Researcher: The target is FRAS1-related extracellular matrix protein 1 from percomorph fish, possibly a single domain: MWNTEDCREQKPFICYEDHVILINESRTWEEALYYCRHHHHDLVTITNLDDQRWVQEKTKNATTPFVWTGLRYTCTLGFWFWVSDEVVRYKNWASPEQVNECDMSGAMETGGEHKWVKINDEKKFNFFCSK

The starting nanobody, numbered sequentially rather than by an antibody scheme, is: EVQLVESGGGLVQAGGSLRLSCAASGSISSIDFMGWYRQAPGKQRVVVASILSDGYILYSNSVKGRFTISRDNAKNTVYLQMNSLKPEDTAVYYCWLYDEDNVQYWGQGTQVTVSS

The two are predicted to dock like this:
């Protein structure tokens, strides 16, 4: 009998210790991306409600009103994507996702319903890295 | 140099109200984000409320429904109307802003004390 929450059942050699780490330094989105790629893997990707719940719990330790995620807008093709190359299927936007500017990235609110907000990528916030 | 000046703090009984104001002065081009943090003794600063240039507002869960943030762009001023105050709201309240050049400024803080 498989126990709760310890290892993924489809792949018995893989444990569910998918770690998201909050970095309590304030950086632009691009600086945060390079930090994550240098020290960890990437800015966080959120593909489902379970991911959202894990990540949003970490916002209680943030010192900025928003926290950067791996969400990026491509002005050339006109859509949002995760920098990890995952498709944006699960969505948690605070407002319609249409943007009027090209230099936009997605951040998560540190309070309320922890929605995603489109913000100019030069703002300095804390950020989430995936491990 | 930009200066932020908070006002409106003080002592108030639980259930009471206060209105904080924060005016930005100096060589400031255009204000993008504005907001309020608070810091209780021995604790980290935490977000209270923020308001973006397009009018989007974020409240912390502890103040949602009780506090109202607003801004007056002509006066470069942000306000925090605090209603139904609780002793847990006792803190130094700091205003902050980002300008359109992404430079962040902080105020000196104003003490809010809520007595039982």
């Amino acid at each position: 009998m498989w126990n709760t929450e310890d290892c993924r059942e489809q792949k018995p050699f893989i444990c569910y210790e998918d770690h998201v780490i909050l970095i309590n330094e304030s950086r632009t989105w691009e600086e945060a991306l390079y930090y994550c790629r240098h020290h960890h893997h990437d800015l966080v990707t959120i593909t489902n409600l379970d991911d959202q719940r894990w990540v949003q719990e970490k916002t209680k330790n943030a010192t900025t009103p928003f926290v950067w995620t791996g969400l990026r807008y491509t002005c050339t093709l006109g859509f949002w994507f995760w920098v990890s190359d995952e498709v944006v299927r699960y969505k948690n936007w605070a407002s319609p996702e249409q943007v009027n500017e090209c230099d936009m990235s997605g951040a998560m609110e540190t309070g309320g319903e922890h929605k995603w907000v489109k913000i100019n990528d030069e703002k300095k916030f804390n950020f989430f890295c995936s491990k | 140099e930009v200066q932020l000046v908070e006002s409106g703090g003080g002592l108030v009984q639980a259930g009471g109200s206060l209105r904080l104001s924060c005016a930005a002065s100096g060589s400031i081009s255009s204000i993008d984000f504005m907001g309020w943090y608070r810091q209780a003794p021995g604790k980290q600063r935490v977000v209270v409320a923020s308001i973006l240039s397009d009018g989007y507002i974020l409240y912390s869960n502890s103040v949602k429904g009780r506090f109202t943030i607003s801004r007056d762009n002509a006066k470069n001023t942000v306000y925090l109307q605090m209603n139904s105050l609780k002793p847990e709201d006792t803190a130094v309240y700091y205003c902050w802003l980002y300008d359109e050049d992404n430079v962040q400024y902080w105020g000196q803080g104003t003490q809010v004390t809520v007595s039982s």

Where does it sit?

Modeller: Over a hydrophobic patch around target P65, F66 and F125, flanked by target E109 and K123. Every structure and outcome here reflects a computed view of the interface, not a measurement. Residues are the binder's unless marked as the target's.

Researcher: What does F33L/Y98Q do?

Modeller: It is predicted to be tolerated, without gain, so the start remains the running best. In CDR1, F33 rests against target F66, I119, K123 and F125; in CDR3, Y98 hydrogen-bonds to the backbone of target K124. Both replacements only graze the target, and the pose shifts. The contacts don't explain the even outcome.

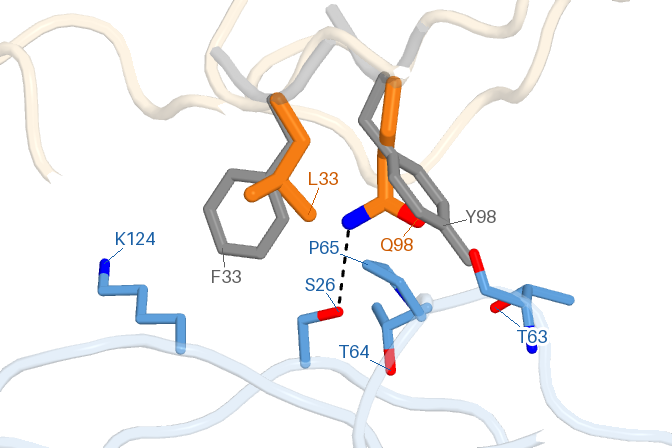
F33L/Y98Q near target P65 and K124, with the old binder overlaid on the new pose, old side chains gray, new ones orange and target residues blue. Only one of the repeated predictions is pictured each time, with dashes for its possible hydrogen bonds; the text goes by what most predictions agree on, which may be fewer bonds.

Researcher: And D32H/Y56E?

Modeller: This variant is predicted to bind more weakly, with no reliable pose. It removes CDR1's salt bridge to target K123 and replaces a CDR2 ring touching target A94 and E109 with an acid that the glutamate might repel.

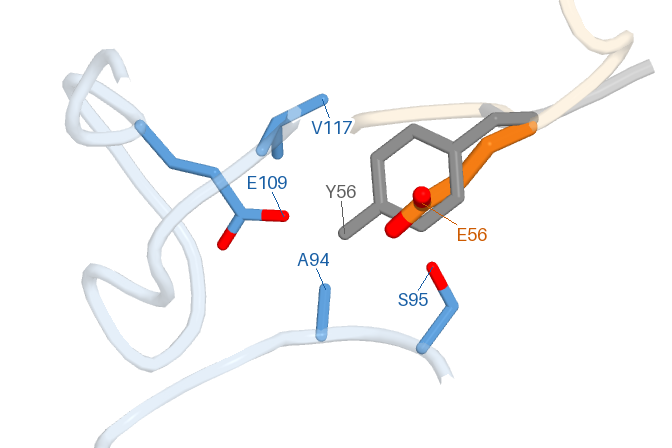
Y56E overlaid on the earlier pose, near target A94 and E109.

Researcher: What about Y56K/L58I?

Modeller: Binding is predicted to diminish. Y56 hydrogen-bonded to target E109, while L58 lay against target P65, F66, E109 and G111. Lysine might complement that acid, but the placement is uncertain and either CDR2 mutation could be responsible.

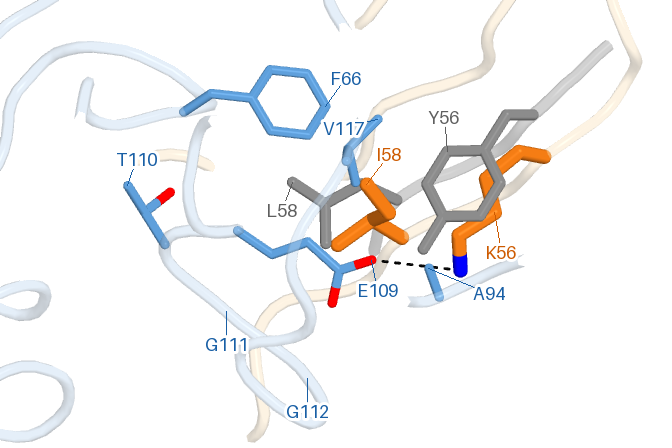
Y56K/L58I beside target F66, A94 and E109.

Researcher: How does F33L/N102H fare?

Modeller: It is predicted to bind more tightly and becomes the running best. L33 retains target F66, K123 and F125, losing I119. In CDR3, position 102 now hydrogen-bonds to target N120 and K123 instead of E122 and K123. Histidine may suit this polar edge, though the pair doesn't isolate it.

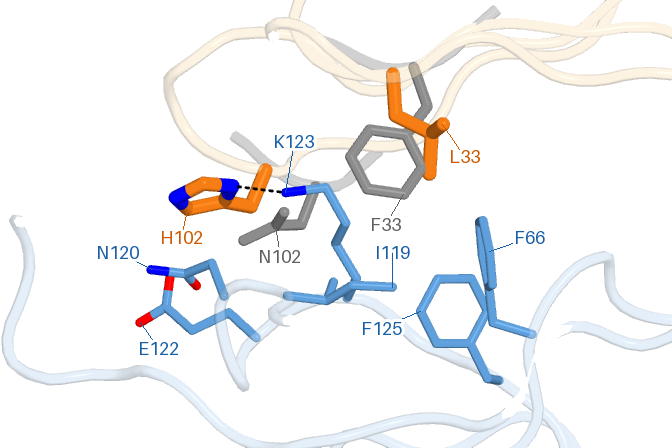
F33L/N102H with target F66, N120 and K123.

Researcher: And S50M/Y56G in CDR2?

Modeller: That is predicted to be very damaging, leaving no dependable pose. S50 only skimmed target P65 and F66, where methionine might crowd. Glycine removes Y56's contacts with target A94, E109 and V117, and may loosen the loop.

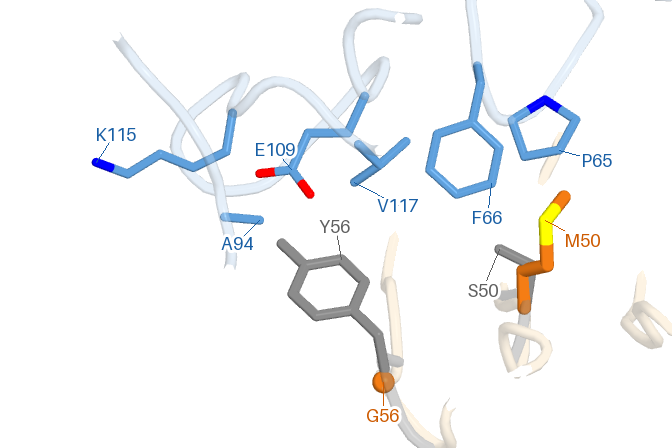
S50M/Y56G overlaid on the earlier pose, near target P65, F66 and E109.

Researcher: What does E100K do?

Modeller: It is predicted to boost binding greatly and is carried forward. Neither side chain at this CDR3 position touches the target consistently, although D54 gains a hydrogen bond to target S95. The charge reversal might alter long-range electrostatics or loop shape; direct contacts don't explain it.

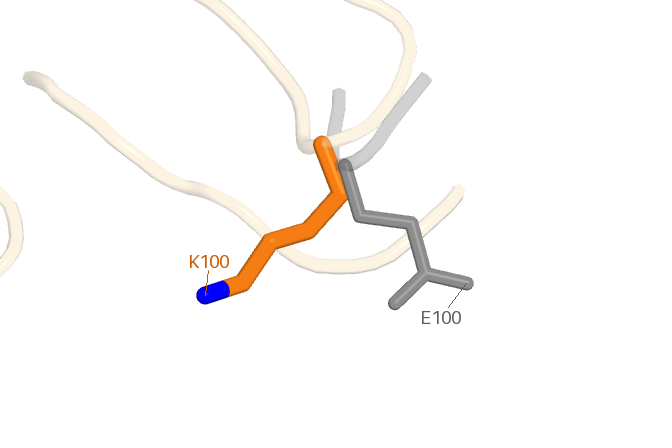
E100K, with no target residue close enough to draw.

Researcher: And Y56L/I57R?

Modeller: Predicted to be advantageous, both join the running best. Leucine keeps tyrosine's packing against target A94 and S95, suggesting the ring is dispensable, while position 57 has no lasting contact either way. Y98 gains target P65, but hydrogen bonds to target S95 and N120 disappear, so the cause is unclear.

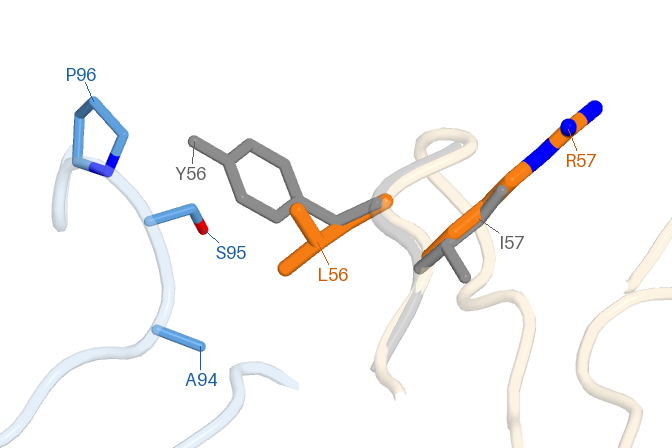
Y56L/I57R near target A94, S95 and P96.

Researcher: What about Y98L?

Modeller: The variant is predicted to bind far more weakly and cannot be placed reliably. Y98 lay against target P65, K123 and F125 and bonded to the backbone of target K124. Leucine has no hydroxyl for that bond and probably covers less surface.

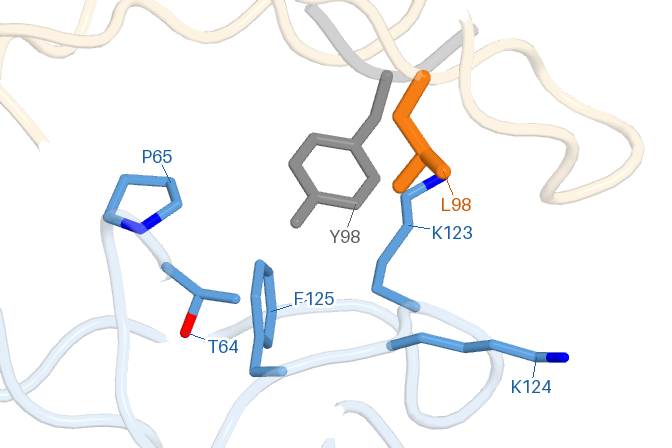
Y98L among target P65, K123, K124 and F125.

Researcher: And L58F?

Modeller: It is predicted to diminish binding sharply. Leucine touched target E109; phenylalanine adds target F66, A94 and V117. Despite further gains elsewhere, L52 loses target V117 and Y98 loses target P65. Perhaps the larger ring displaces better packing: more contacts need not mean a better fit.

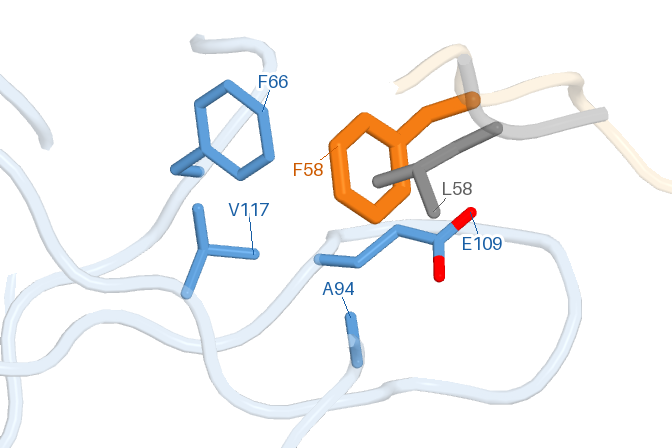
L58F against target F66, A94, E109 and V117.

Researcher: How about H102R/Q104K in CDR3?

Modeller: Much weaker binding is predicted. Histidine touched target N120 and hydrogen-bonded to target E122 and K123; arginine merely rests on that glutamate. Position 104 makes only glancing contact before and after. Extra positive charge may sit poorly near target K123 and K124.

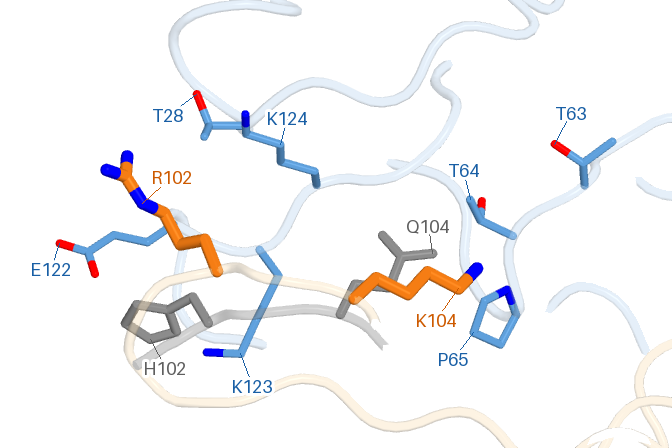
H102R/Q104K near target P65, E122, K123 and K124.

Researcher: And D32H/L58R?

Modeller: This pair is predicted to be severely damaging, with no trustworthy pose. D32's salt bridge to target K123 is removed, and arginine may be too long for leucine's place, even beside acidic target E109.

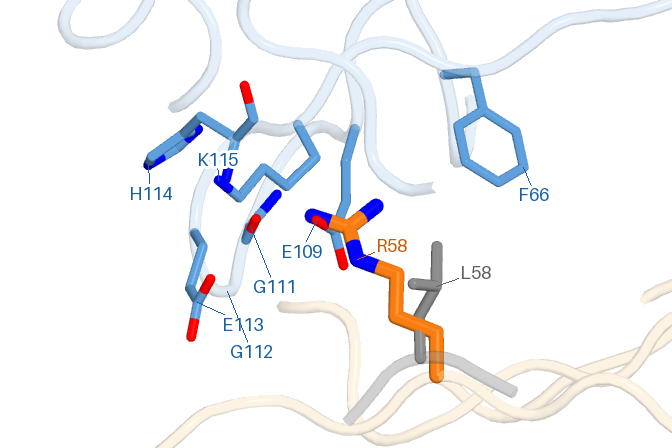
L58R overlaid on the earlier pose, near target F66, E109 and E113.

Researcher: What does L58E/Y59F do?

Modeller: Predicted binding falls steeply, and the pose is unresolved. Glutamate would put like charges together at target E109. Neighbouring Y59 hardly reached target G112, making position 58 the likelier cause, though unproven.

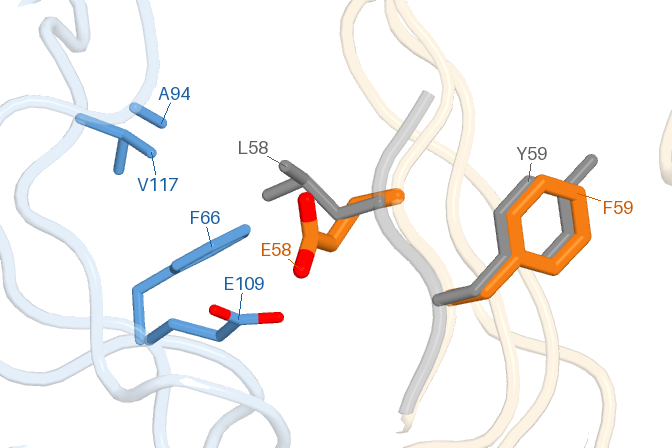
L58E/Y59F overlaid on the earlier pose, near target F66 and E109.

Researcher: And Y98F/D99Q?

Modeller: It is predicted to bind more weakly. Phenylalanine preserves the packing on target P65, K123 and F125 but loses the backbone bond to target K124, which Q104 picks up. Position 99 just brushes target K123 either way. This suggests the hydroxyl matters, although D99Q could contribute.

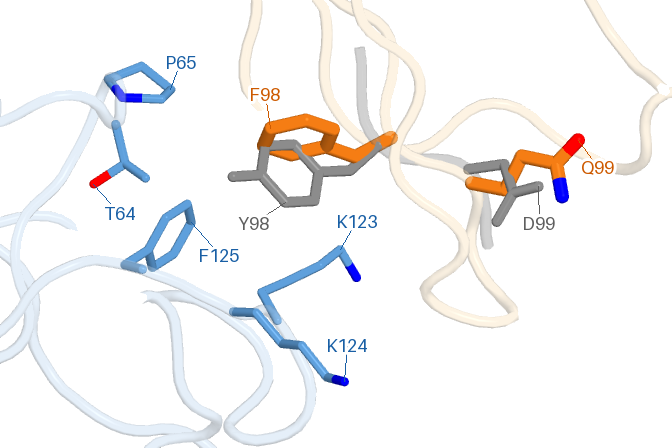
Y98F/D99Q beside target P65, K123, K124 and F125.

Researcher: What about L52V/L58W?

Modeller: These CDR2 mutations are predicted to diminish binding greatly, and no clear pose emerges. Valine may fall short of target F66 and V117, which L52 reached, while tryptophan may overfill the space beside target E109.

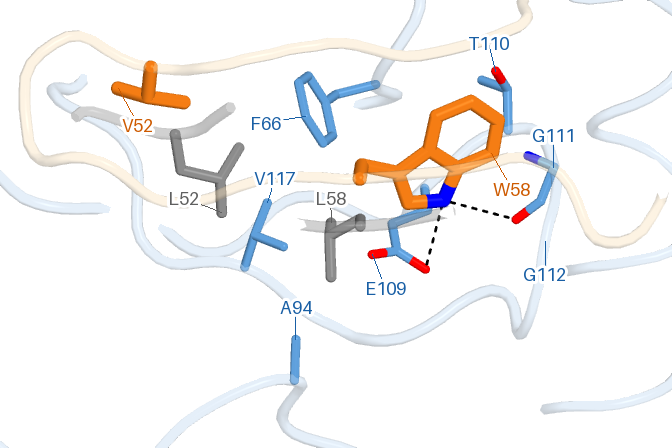
L52V/L58W near target F66, E109 and V117.

Researcher: And H102N?

Modeller: Restoring asparagine is predicted to be damaging. It keeps the hydrogen bond to target K123 but loses the one to target E122 and the packing on target N120. This single change supports histidine's own contribution, plausibly through its broader polar ring.

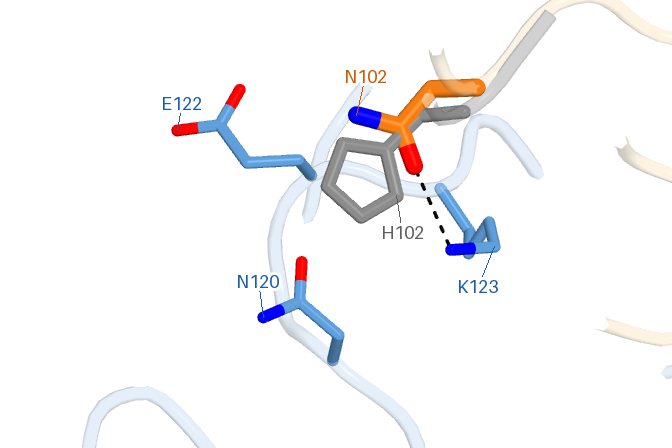
H102N with target N120, E122 and K123.

Researcher: How does V103N/Q104P fare?

Modeller: Tighter binding is predicted, making this the running best. Q104 grazed target K124; V103 and both replacements lack persistent contacts. Framework W106 now meets target P65, so the pair may reshape the end of CDR3, perhaps through proline's rigidity.

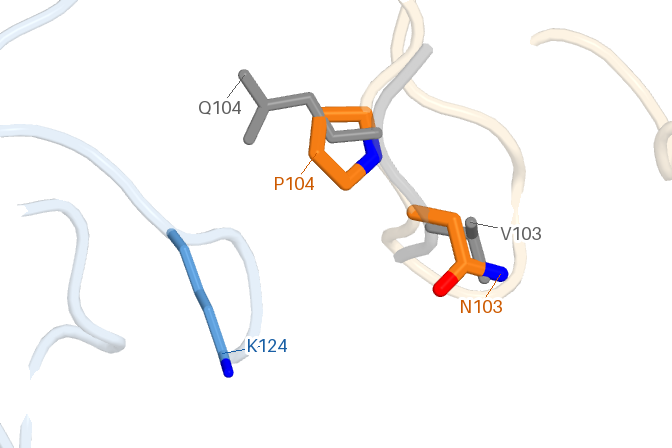
V103N/Q104P near target K124.

Researcher: And D32Y/L33F?

Modeller: The variant is predicted to bind much more weakly, without a settled pose. L33 touched target F66 and K123, but phenylalanine fitted there at the start. Losing D32's salt bridge to that lysine seems likelier to matter, though adjacent rings could also crowd CDR1.

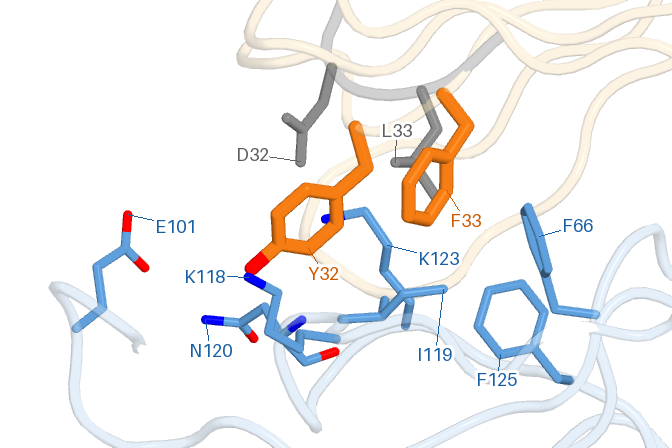
D32Y/L33F overlaid on the earlier pose, near target F66, K123 and F125.

Researcher: What about W96Y?

Modeller: It is predicted to diminish binding. Tryptophan at the base of CDR3 spans target P65 and F66, whereas tyrosine reaches only the proline. The larger ring probably covers this hydrophobic patch better.

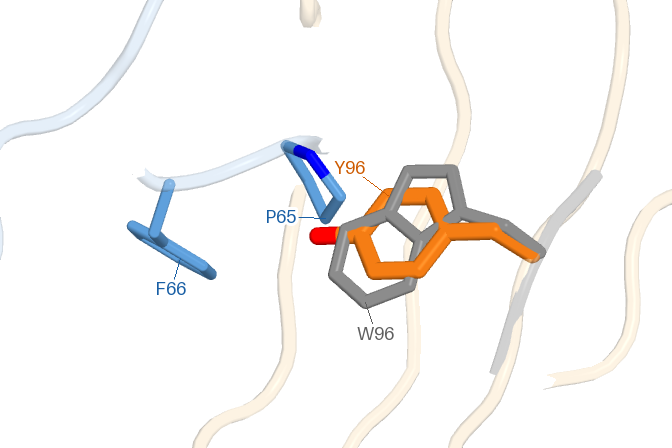
W96Y beside target P65 and F66.

Researcher: Which design is best overall?

Modeller: The one carrying F33L/Y56L/I57R/E100K/N102H/V103N/Q104P, predicted to bind far more tightly than the start: EVQLVESGGGLVQAGGSLRLSCAASGSISSIDLMGWYRQAPGKQRVVVASILSDGLRLYSNSVKGRFTISRDNAKNTVYLQMNSLKPEDTAVYYCWLYDKDHNPYWGQGTQVTVSS

Its confidently modelled interface also uses the framework: Q44 hydrogen-bonds to target N61, R45 to the backbone of target T63, and K64 forms a salt bridge with target E113.

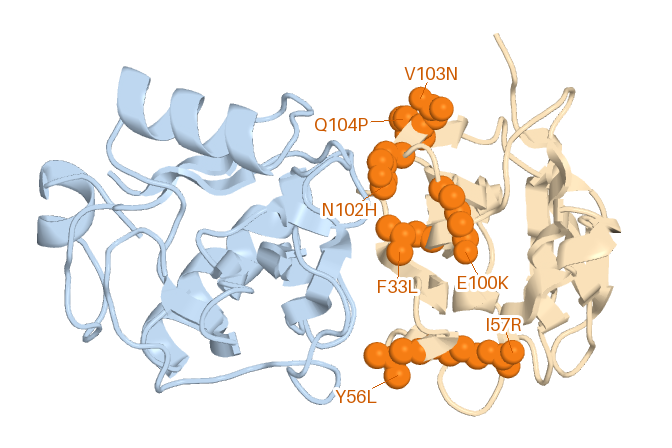
The final complex, with the target pale blue, the binder pale orange and side chains differing from the start as orange spheres.

Researcher: So what does this target want from a binder?

Modeller: The predictions favor hydrophobic cover for target P65 and F66, supplied by L33, L52, W96 and W106. Around target K123, they favor an acid at 32, tyrosine's ring and hydroxyl at 98, and histidine at 102, although D32 only ever changes alongside another residue. Leucine suits 56 and 58, beside target A94 and E109. Lysine at 100 and the N103/P104 pair appear to help indirectly. The predictions argue against shrinking the rings at 96 or 98, against extra bulk at 58 and, on the evidence of paired mutations, against charge at 56 or 58.